The target was a LytR family transcriptional regulator.

Target sequence: MKLEINIDPNIKETMIKVFAESMNNDVKLVQSILELSSVNRIVGLKNEEILLLEPNDIIRFFTNDKKVFAQTMRDEYLVRLRMYDLEERFRSTTFIRISQGELINLDYVKRLDLSYKGTIALEFKTGDISYVSRRSLKNFKKVLGI

Starting minibinder sequence: NAAKARIRREYKAAMQAEWARFGRFFDGYMARRDELRESGELTAEAKAELRAALLAGFKRFYLGYMRLLDDYQERMRRQ

The predicted pose of the binder on its target:
């Protein structure tokens, strides 16, 4: 396994690219090392690239087709952690579980709308809207102190 | 019917004021958070304080919203 480091002051995000013939043990080792060494960062996967995602840049984690994704202002990245692992890791942060399929960052919620019968709608900075599920509503209120 | 229309207008105006107050709070919260992040001062202690402030802001909005809704429903019931 060879390491190449390219330093360029114009780089906006530090990126790790792994070139391999398959998802072999070398690739799995790199992923494991990055996850173990990153106390608060999340490993995101997109187009065979590995990125270390800062929690502050993550709008939400969501499920689609039984996979977990992290959404940022730029893109959506595959995450190899389960939703309840993410919920536990981000307990006592601005992240809060709002349904079986969504863990959202309140830093990106610009608006609450309480006009929906029996639930709360959350409007993100992106304009997207998510709803607190009936099952999650009690815990959501508890976290807010309401 | 005229009384109900007035009650609805007053409720909408009061609710818009609550939204505006929360909007100003949230803008200030984000500005402070961005300042601390950019200066490298977004420590664990600062994050905890910001989180508490954010949750308090959401709580204040929720309680104000519920108070306005309860008042609206009571006033409409009396018509």
């Amino acid at each position: 396994m060879k390491l190449e480091i390219n330093i360029d002051p114009n780089i906006k995000e530090t990126m790790i690219k792994v070139f391999a013939e398959s998802m072999n043990n070398d690739v799995k080792l790199v992923q494991s090392i990055l996850e173990l060494s990153s106390v608060n960062r999340i490993v995101g996967l997109k187009n065979e690239e590995i990125l270390l995602l800062e929690p502050n840049d993550i709008i939400r984690f969501f499920t689609n087709d039984k996979k977990v994704f992290a959404q940022t202002m730029r893109d959506e990245y595959l995450v190899r952690l389960r939703m309840y692992d993410l919920e536990e890791r981000f307990r006592s942060t601005t992240f809060i579980r709002i349904s079986q399929g969504e863990l959202i960052n309140l830093d990106y919620v610009k608006r609450l709308d309480l006009s929906y019968k029996g639930t709360i709608a959350l409007e993100f900075k992106t304009g997207d809207i998510s709803y607190v599920s009936r099952r999650s509503l009690k815990n959501f209120k508890k976290v807010l102190g309401i | 019917n005229a009384a109900k229309a007035r009650i609805r207008r007053e409720y909408k105006a009061a609710m818009q004021a609550e939204w505006a107050r929360f909007g100003r709070f949230f803008d200030g919260y984000m500005a402070r958070r961005d300042e601390l992040r950019e200066s490298g001062e977004l420590t664990a202690e600062a994050k905890a304080e910001l989180r508490a402030a954010l949750l308090a802001g959401f709580k204040r909005f929720y309680l104000g919203y519920m108070r306005l809704l309860d008042d609206y429903q009571e006033r409409m019931r009396r018509q």

All structures and binding outcomes described here were computed, and none was measured in an assay.

## Trial 1: position 62

Changing Y to L at position 62 of the binder likely disfavored complex formation. The mutation removed an aromatic ring and its hydroxyl from helix 2. Neither design could be placed reliably on the target, so no contacts explained the difference. The starting design remained the current lead.

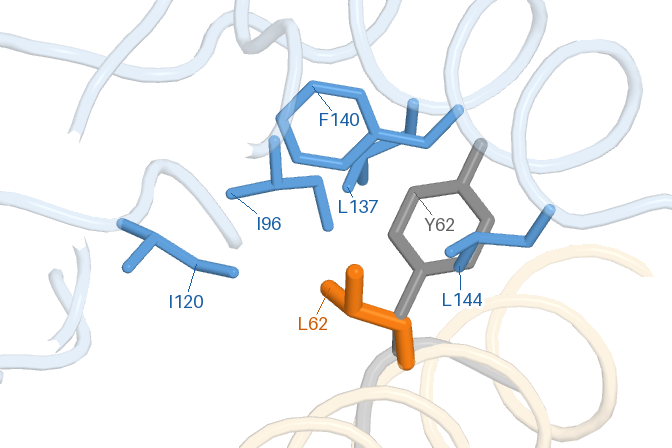
Y to L at position 62, with the old binder overlaid on the new pose, showing the old side chain in gray, the new in orange and target I96, I120, L137, F140 and L144 in blue. Dashes in these pictures mark polar contacts in a single prediction; only those that persist from model to model count as bonds in the text.

## Trial 2: position 58

With F to L at position 58, the predicted interface became weaker. Leucine kept this helix 2 site hydrophobic but offered less surface. Both poses were uncertain, so the loss could not be traced to any contact.

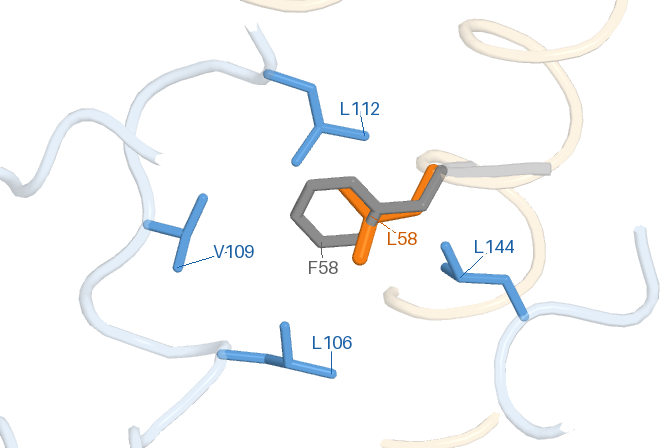
F to L at position 58, with target L106, V109, L112 and L144.

## Trial 3: position 54

In the variant with L to T at position 54, interaction with the target was predicted to be disfavored. Again there was no dependable pose. Threonine is more polar than leucine and less suited to a helix, either of which may have mattered in helix 2.

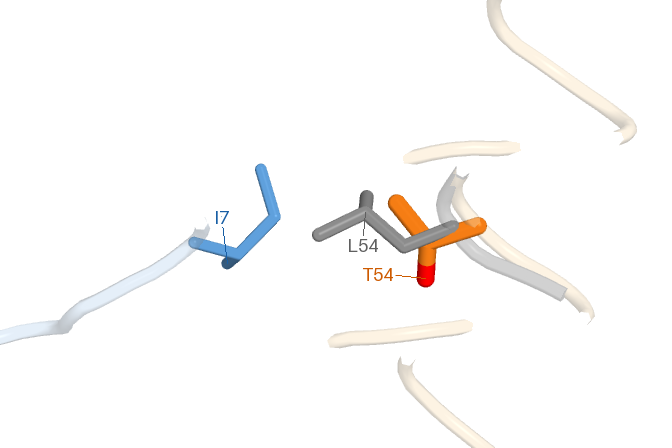
L to T at position 54, with target I7 and the old binder overlaid on the new pose.

## Trial 4: position 65

Mutating Y to F at position 65 weakened predicted binding. Only a hydroxyl was removed from this helix 2 residue, which suggested that a polar group was useful here, although the poses were too uncertain to identify a partner.

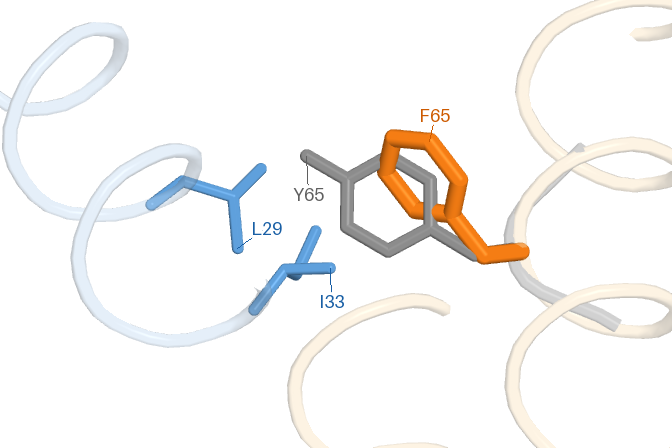
Y to F at position 65, with target L29 and I33 and the old binder overlaid on the new pose.

## Trial 5: position 61

Computed affinity after F to Q at position 61 turned out far higher. The binder now adopted a well-defined pose, in which Q61 on helix 2 lay against target L112 and hydrogen-bonded to its backbone. A phenylalanine side chain cannot make that bond, so the amide plausibly helped anchor the helix. This variant became the current lead.

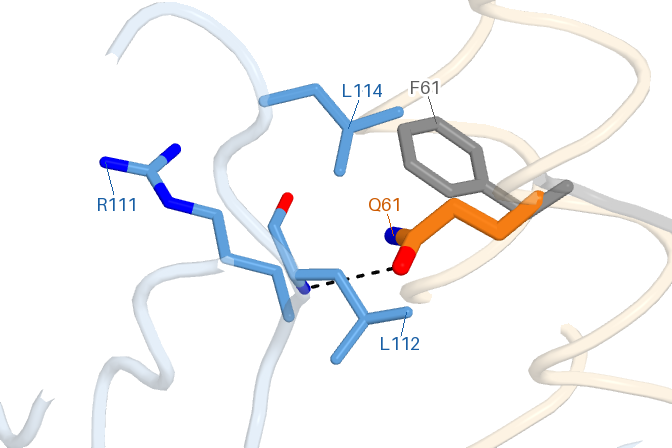
F to Q at position 61, with target R111, L112 and L114.

## Trial 6: position 58

Next to the current lead, the variant with F to V at position 58 was predicted to bind far worse. Binder F58 had nestled among target L106, V109, L112 and L144, and with valine the binder no longer had a reliable placement. Together with the earlier leucine result, this suggested that the hydrophobic patch needed a large side chain to fill it.

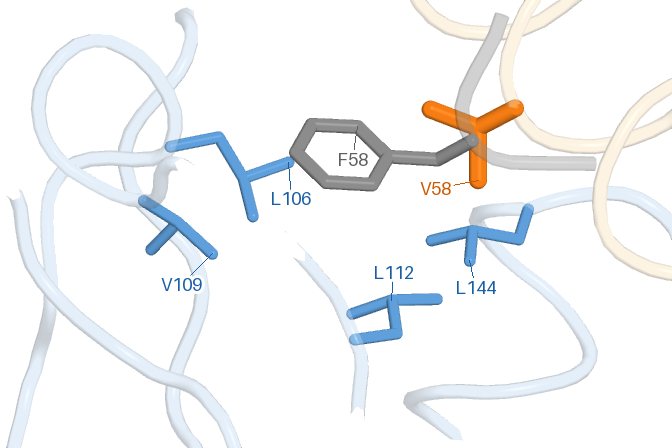
F to V at position 58, overlaid on the earlier design's pose, with target L106, V109, L112 and L144.

## Trial 7: position 61

Changing Q to H at position 61 likely favored complex formation by a wide margin. Histidine kept the packing and backbone hydrogen bond with target L112 and also reached target R111. Its ring may have combined glutamine's polarity with a flat packing surface.

Elsewhere, binder W19 gained a hydrogen bond to the backbone of target L112, and binder Y65 gained packing and a hydrogen bond with target D113, while binder K59 lost contact with target I146. The H61 variant became the current lead.

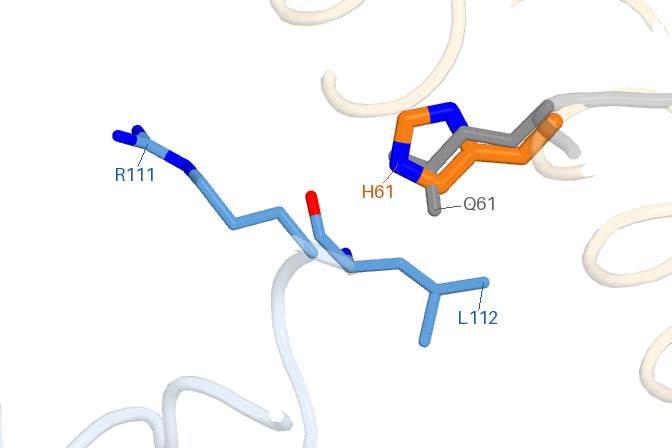
Q to H at position 61, with target R111 and L112.

## Trial 8: position 26

With F to H at position 26, the modelled interface became stronger. On helix 1, F26 had rested against target D107 and K125. Histidine gave up the latter contact but formed hydrogen bonds to the target backbone at L106, D107 and V109. As at position 61, a polar ring seemed to suit exposed backbone better than a nonpolar one.

Binder R33 also gained packing and a backbone hydrogen bond with target N56, and binder R51 reached target T94. The current lead now carried both H26 and H61.

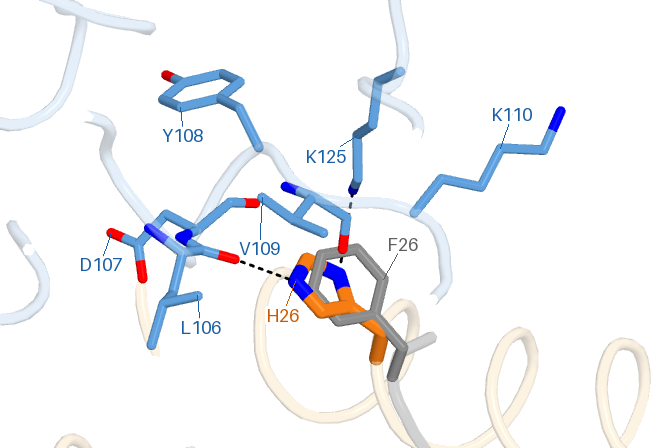
F to H at position 26, with target L106, D107, V109 and K125.

## Trial 9: position 29

In the variant with Y to H at position 29, predicted interaction with the target was essentially unaffected. Both helix 1 side chains hydrogen-bonded to target D107, but only tyrosine also packed against it. That packing apparently added little, and the current lead kept Y29.

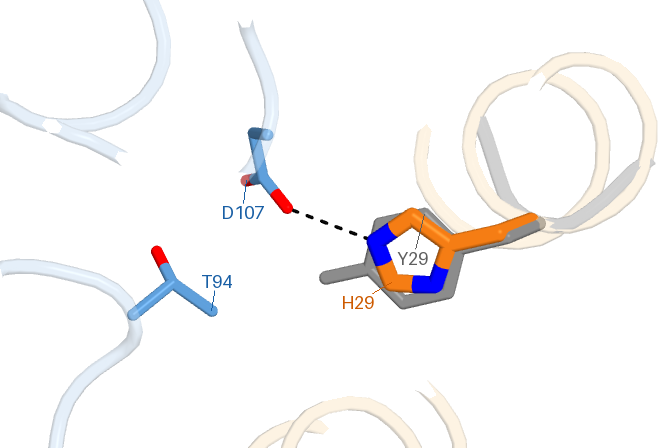
Y to H at position 29, with target T94 and D107.

## Trial 10: position 55

Mutating L to E at position 55 weakened computed binding. Leucine on helix 2 had touched target V143, whereas glutamate lay against target L144. Binder L63 also lost contact with target I146. A charged group gives up favorable contact with water when it sits against nonpolar residues, which probably contributed to the loss.

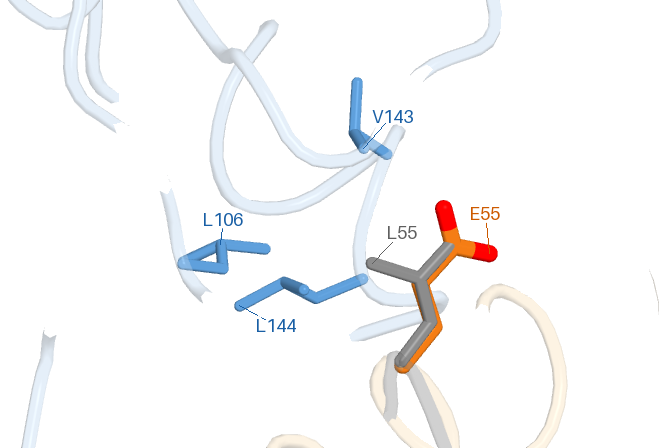
L to E at position 55, with target L106, V143 and L144.

## Trial 11: position 65

Predicted affinity after Y to H at position 65 was about unchanged. Tyrosine had contacted target L112, D113 and L114, with a hydrogen bond to D113. Histidine lost target L112 and bonded to the backbone of target L114 instead. Binder Y62 gained target K141, while binder K59 and L63 lost target I146.

One hydrogen bond may have substituted for another, an option phenylalanine had lacked. The current lead kept Y65.

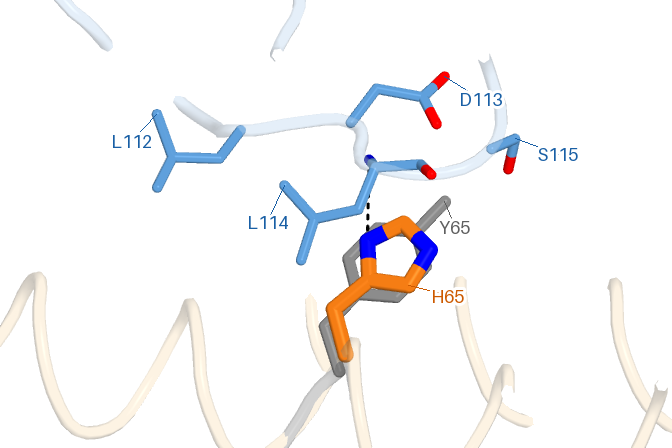
Y to H at position 65, with target L112, D113, L114 and S115.

## Trial 12: position 51

Compared with the current lead, the variant with R to E at position 51 was expected to bind worse. Arginine on helix 2 had lain along target S92, T93 and T94, hydrogen-bonding to the backbone of the first two. Glutamate touched only the last two and made neither bond, probably because it cannot donate to backbone carbonyls. Binder L55 also lost target V143, and binder K59 and L63 lost target I146.

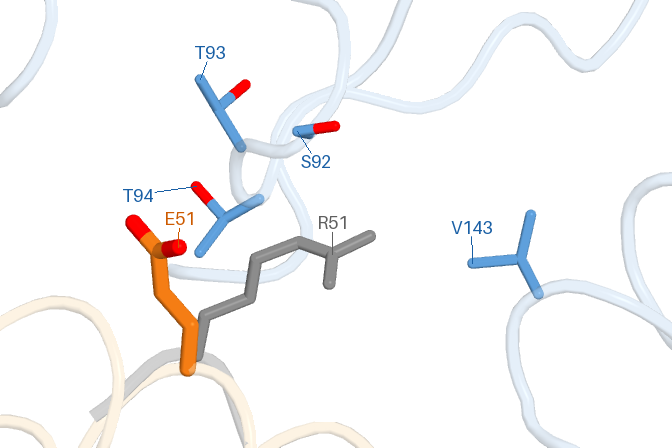
R to E at position 51, with target S92, T93, T94 and V143.

## Trial 13: position 51

Changing R to M at position 51 likely disfavored complex formation. Methionine still touched target S92 and T93 but made no hydrogen bonds, and binder L55 again lost target V143. Since a neutral replacement also fell short, glutamate's negative charge was probably not the whole problem. Both results pointed to the value of arginine's backbone bonds.

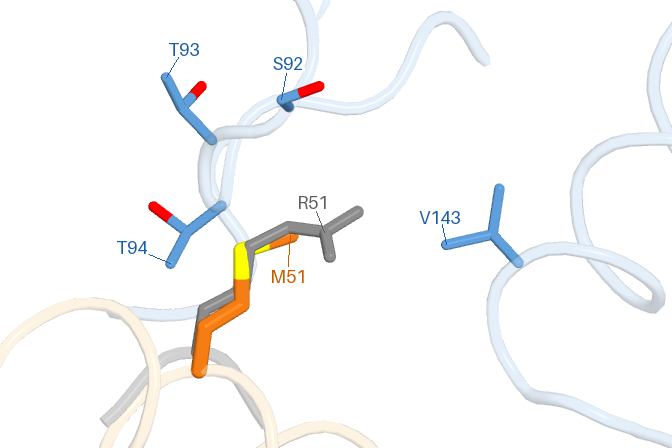
R to M at position 51, with target S92, T93, T94 and V143.

## Trial 14: position 54

With L to V at position 54, the predicted interface became neither clearly stronger nor weaker. Leucine had packed against target T94 and L106, while valine only grazed T94, and binder K59 and L63 lost target I146. The contacts did not explain why these losses were tolerated. Similarly shaped threonine had fared worse, hinting that nonpolar character mattered, though that trial used the starting design. The current lead kept L54.

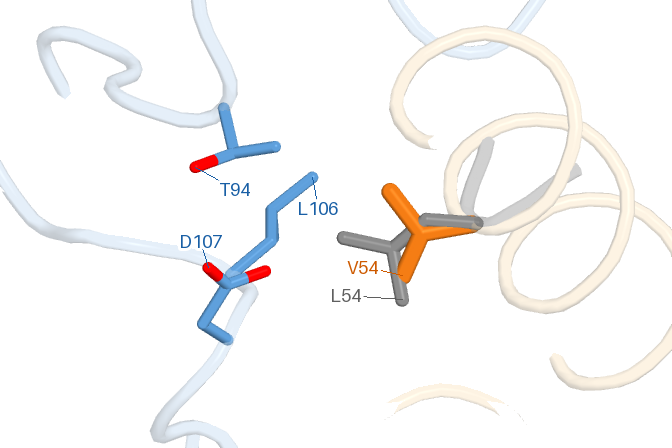
L to V at position 54, with target T94, L106 and D107.

## Trial 15: position 55

Mutating L to F at position 55 left predicted binding much as it was. The ring retained target V143 and added target T94, I96, L106 and L144, while binder L63 lost target I146. Broader contact brought no clear benefit, so the mutation was not kept. Alongside the glutamate result, this suggested that hydrophobicity mattered more here than size.

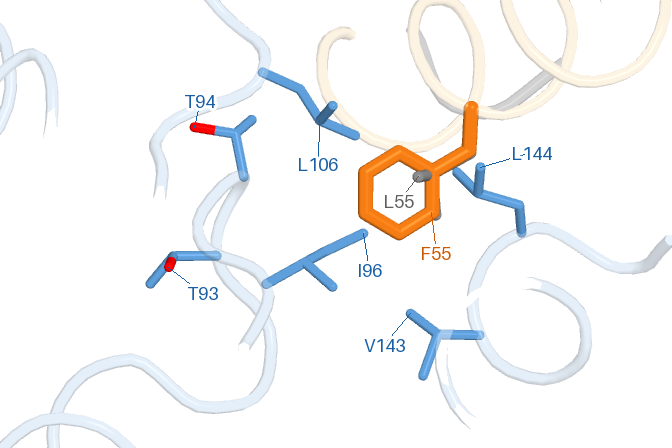
L to F at position 55, with target T94, I96, L106, V143 and L144.

## Trial 16: position 69

Computed affinity after L to V at position 69 turned out about the same. This helix 2 leucine had only brushed target L114, and valine made no persistent contact. The position probably had little to lose, and the current lead stayed unchanged.

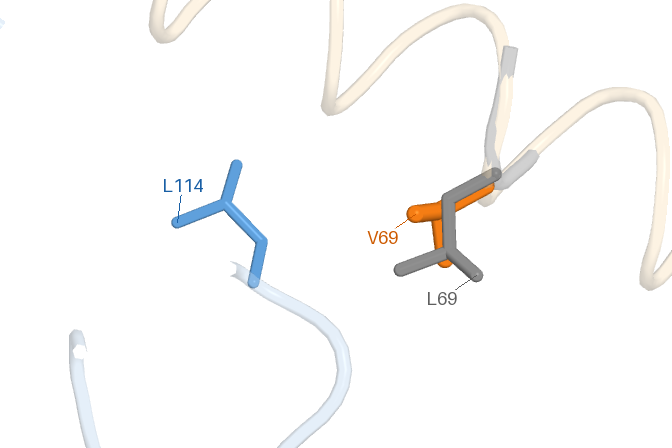
L to V at position 69, with target L114.

## Trial 17: position 62

Next to the current lead, the variant with Y to L at position 62 was predicted to bind about equally well. Leucine met the same target residues as tyrosine, namely L112, L114, I120 and I146, although binder R33 lost its packing against target N56. An aliphatic side chain seemed sufficient here, but the mutation was not kept. It had fared worse in the starting design, a reminder that a mutation's effect can depend on the surrounding sequence.

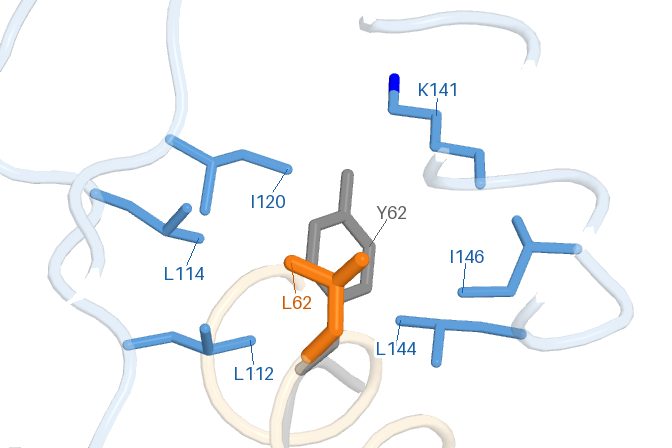
Y to L at position 62, with target L112, L114, I120 and I146.

## What the predictions favored

The best design carried F to H at positions 26 and 61. It had a confidently modelled interface and was predicted to bind far better than the start.

Final sequence: NAAKARIRREYKAAMQAEWARFGRFHDGYMARRDELRESGELTAEAKAELRAALLAGFKRHYLGYMRLLDDYQERMRRQ

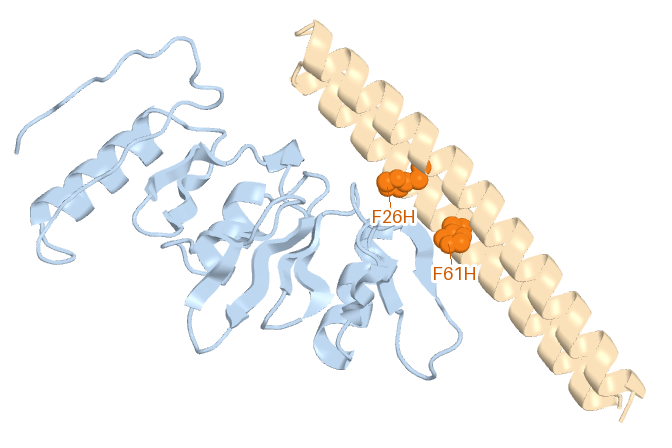
The final complex, with the target in pale blue, the binder in pale orange and the side chains that differ from the start as orange spheres.

The predictions favored hydrogen-bonding side chains opposite the target's exposed backbone: binder H26 at target L106, D107 and V109, binder H61 at target L112, and binder R51 at target S92 and T93. Binder positions 29 and 65 accepted either tyrosine or histidine. Binder R33 and R37 formed salt bridges with target D107 and D57, respectively, though neither was varied.

They also favored covering the target's hydrophobic surface, with a large aromatic at binder position 58 and nonpolar packing from positions 54, 55 and 62, where size was more flexible in the best design. They argued against shrinking binder F58, placing glutamate at position 55, giving up the hydrogen bonds of binder R51, or leaving phenylalanine facing the target's backbone at positions 26 and 61.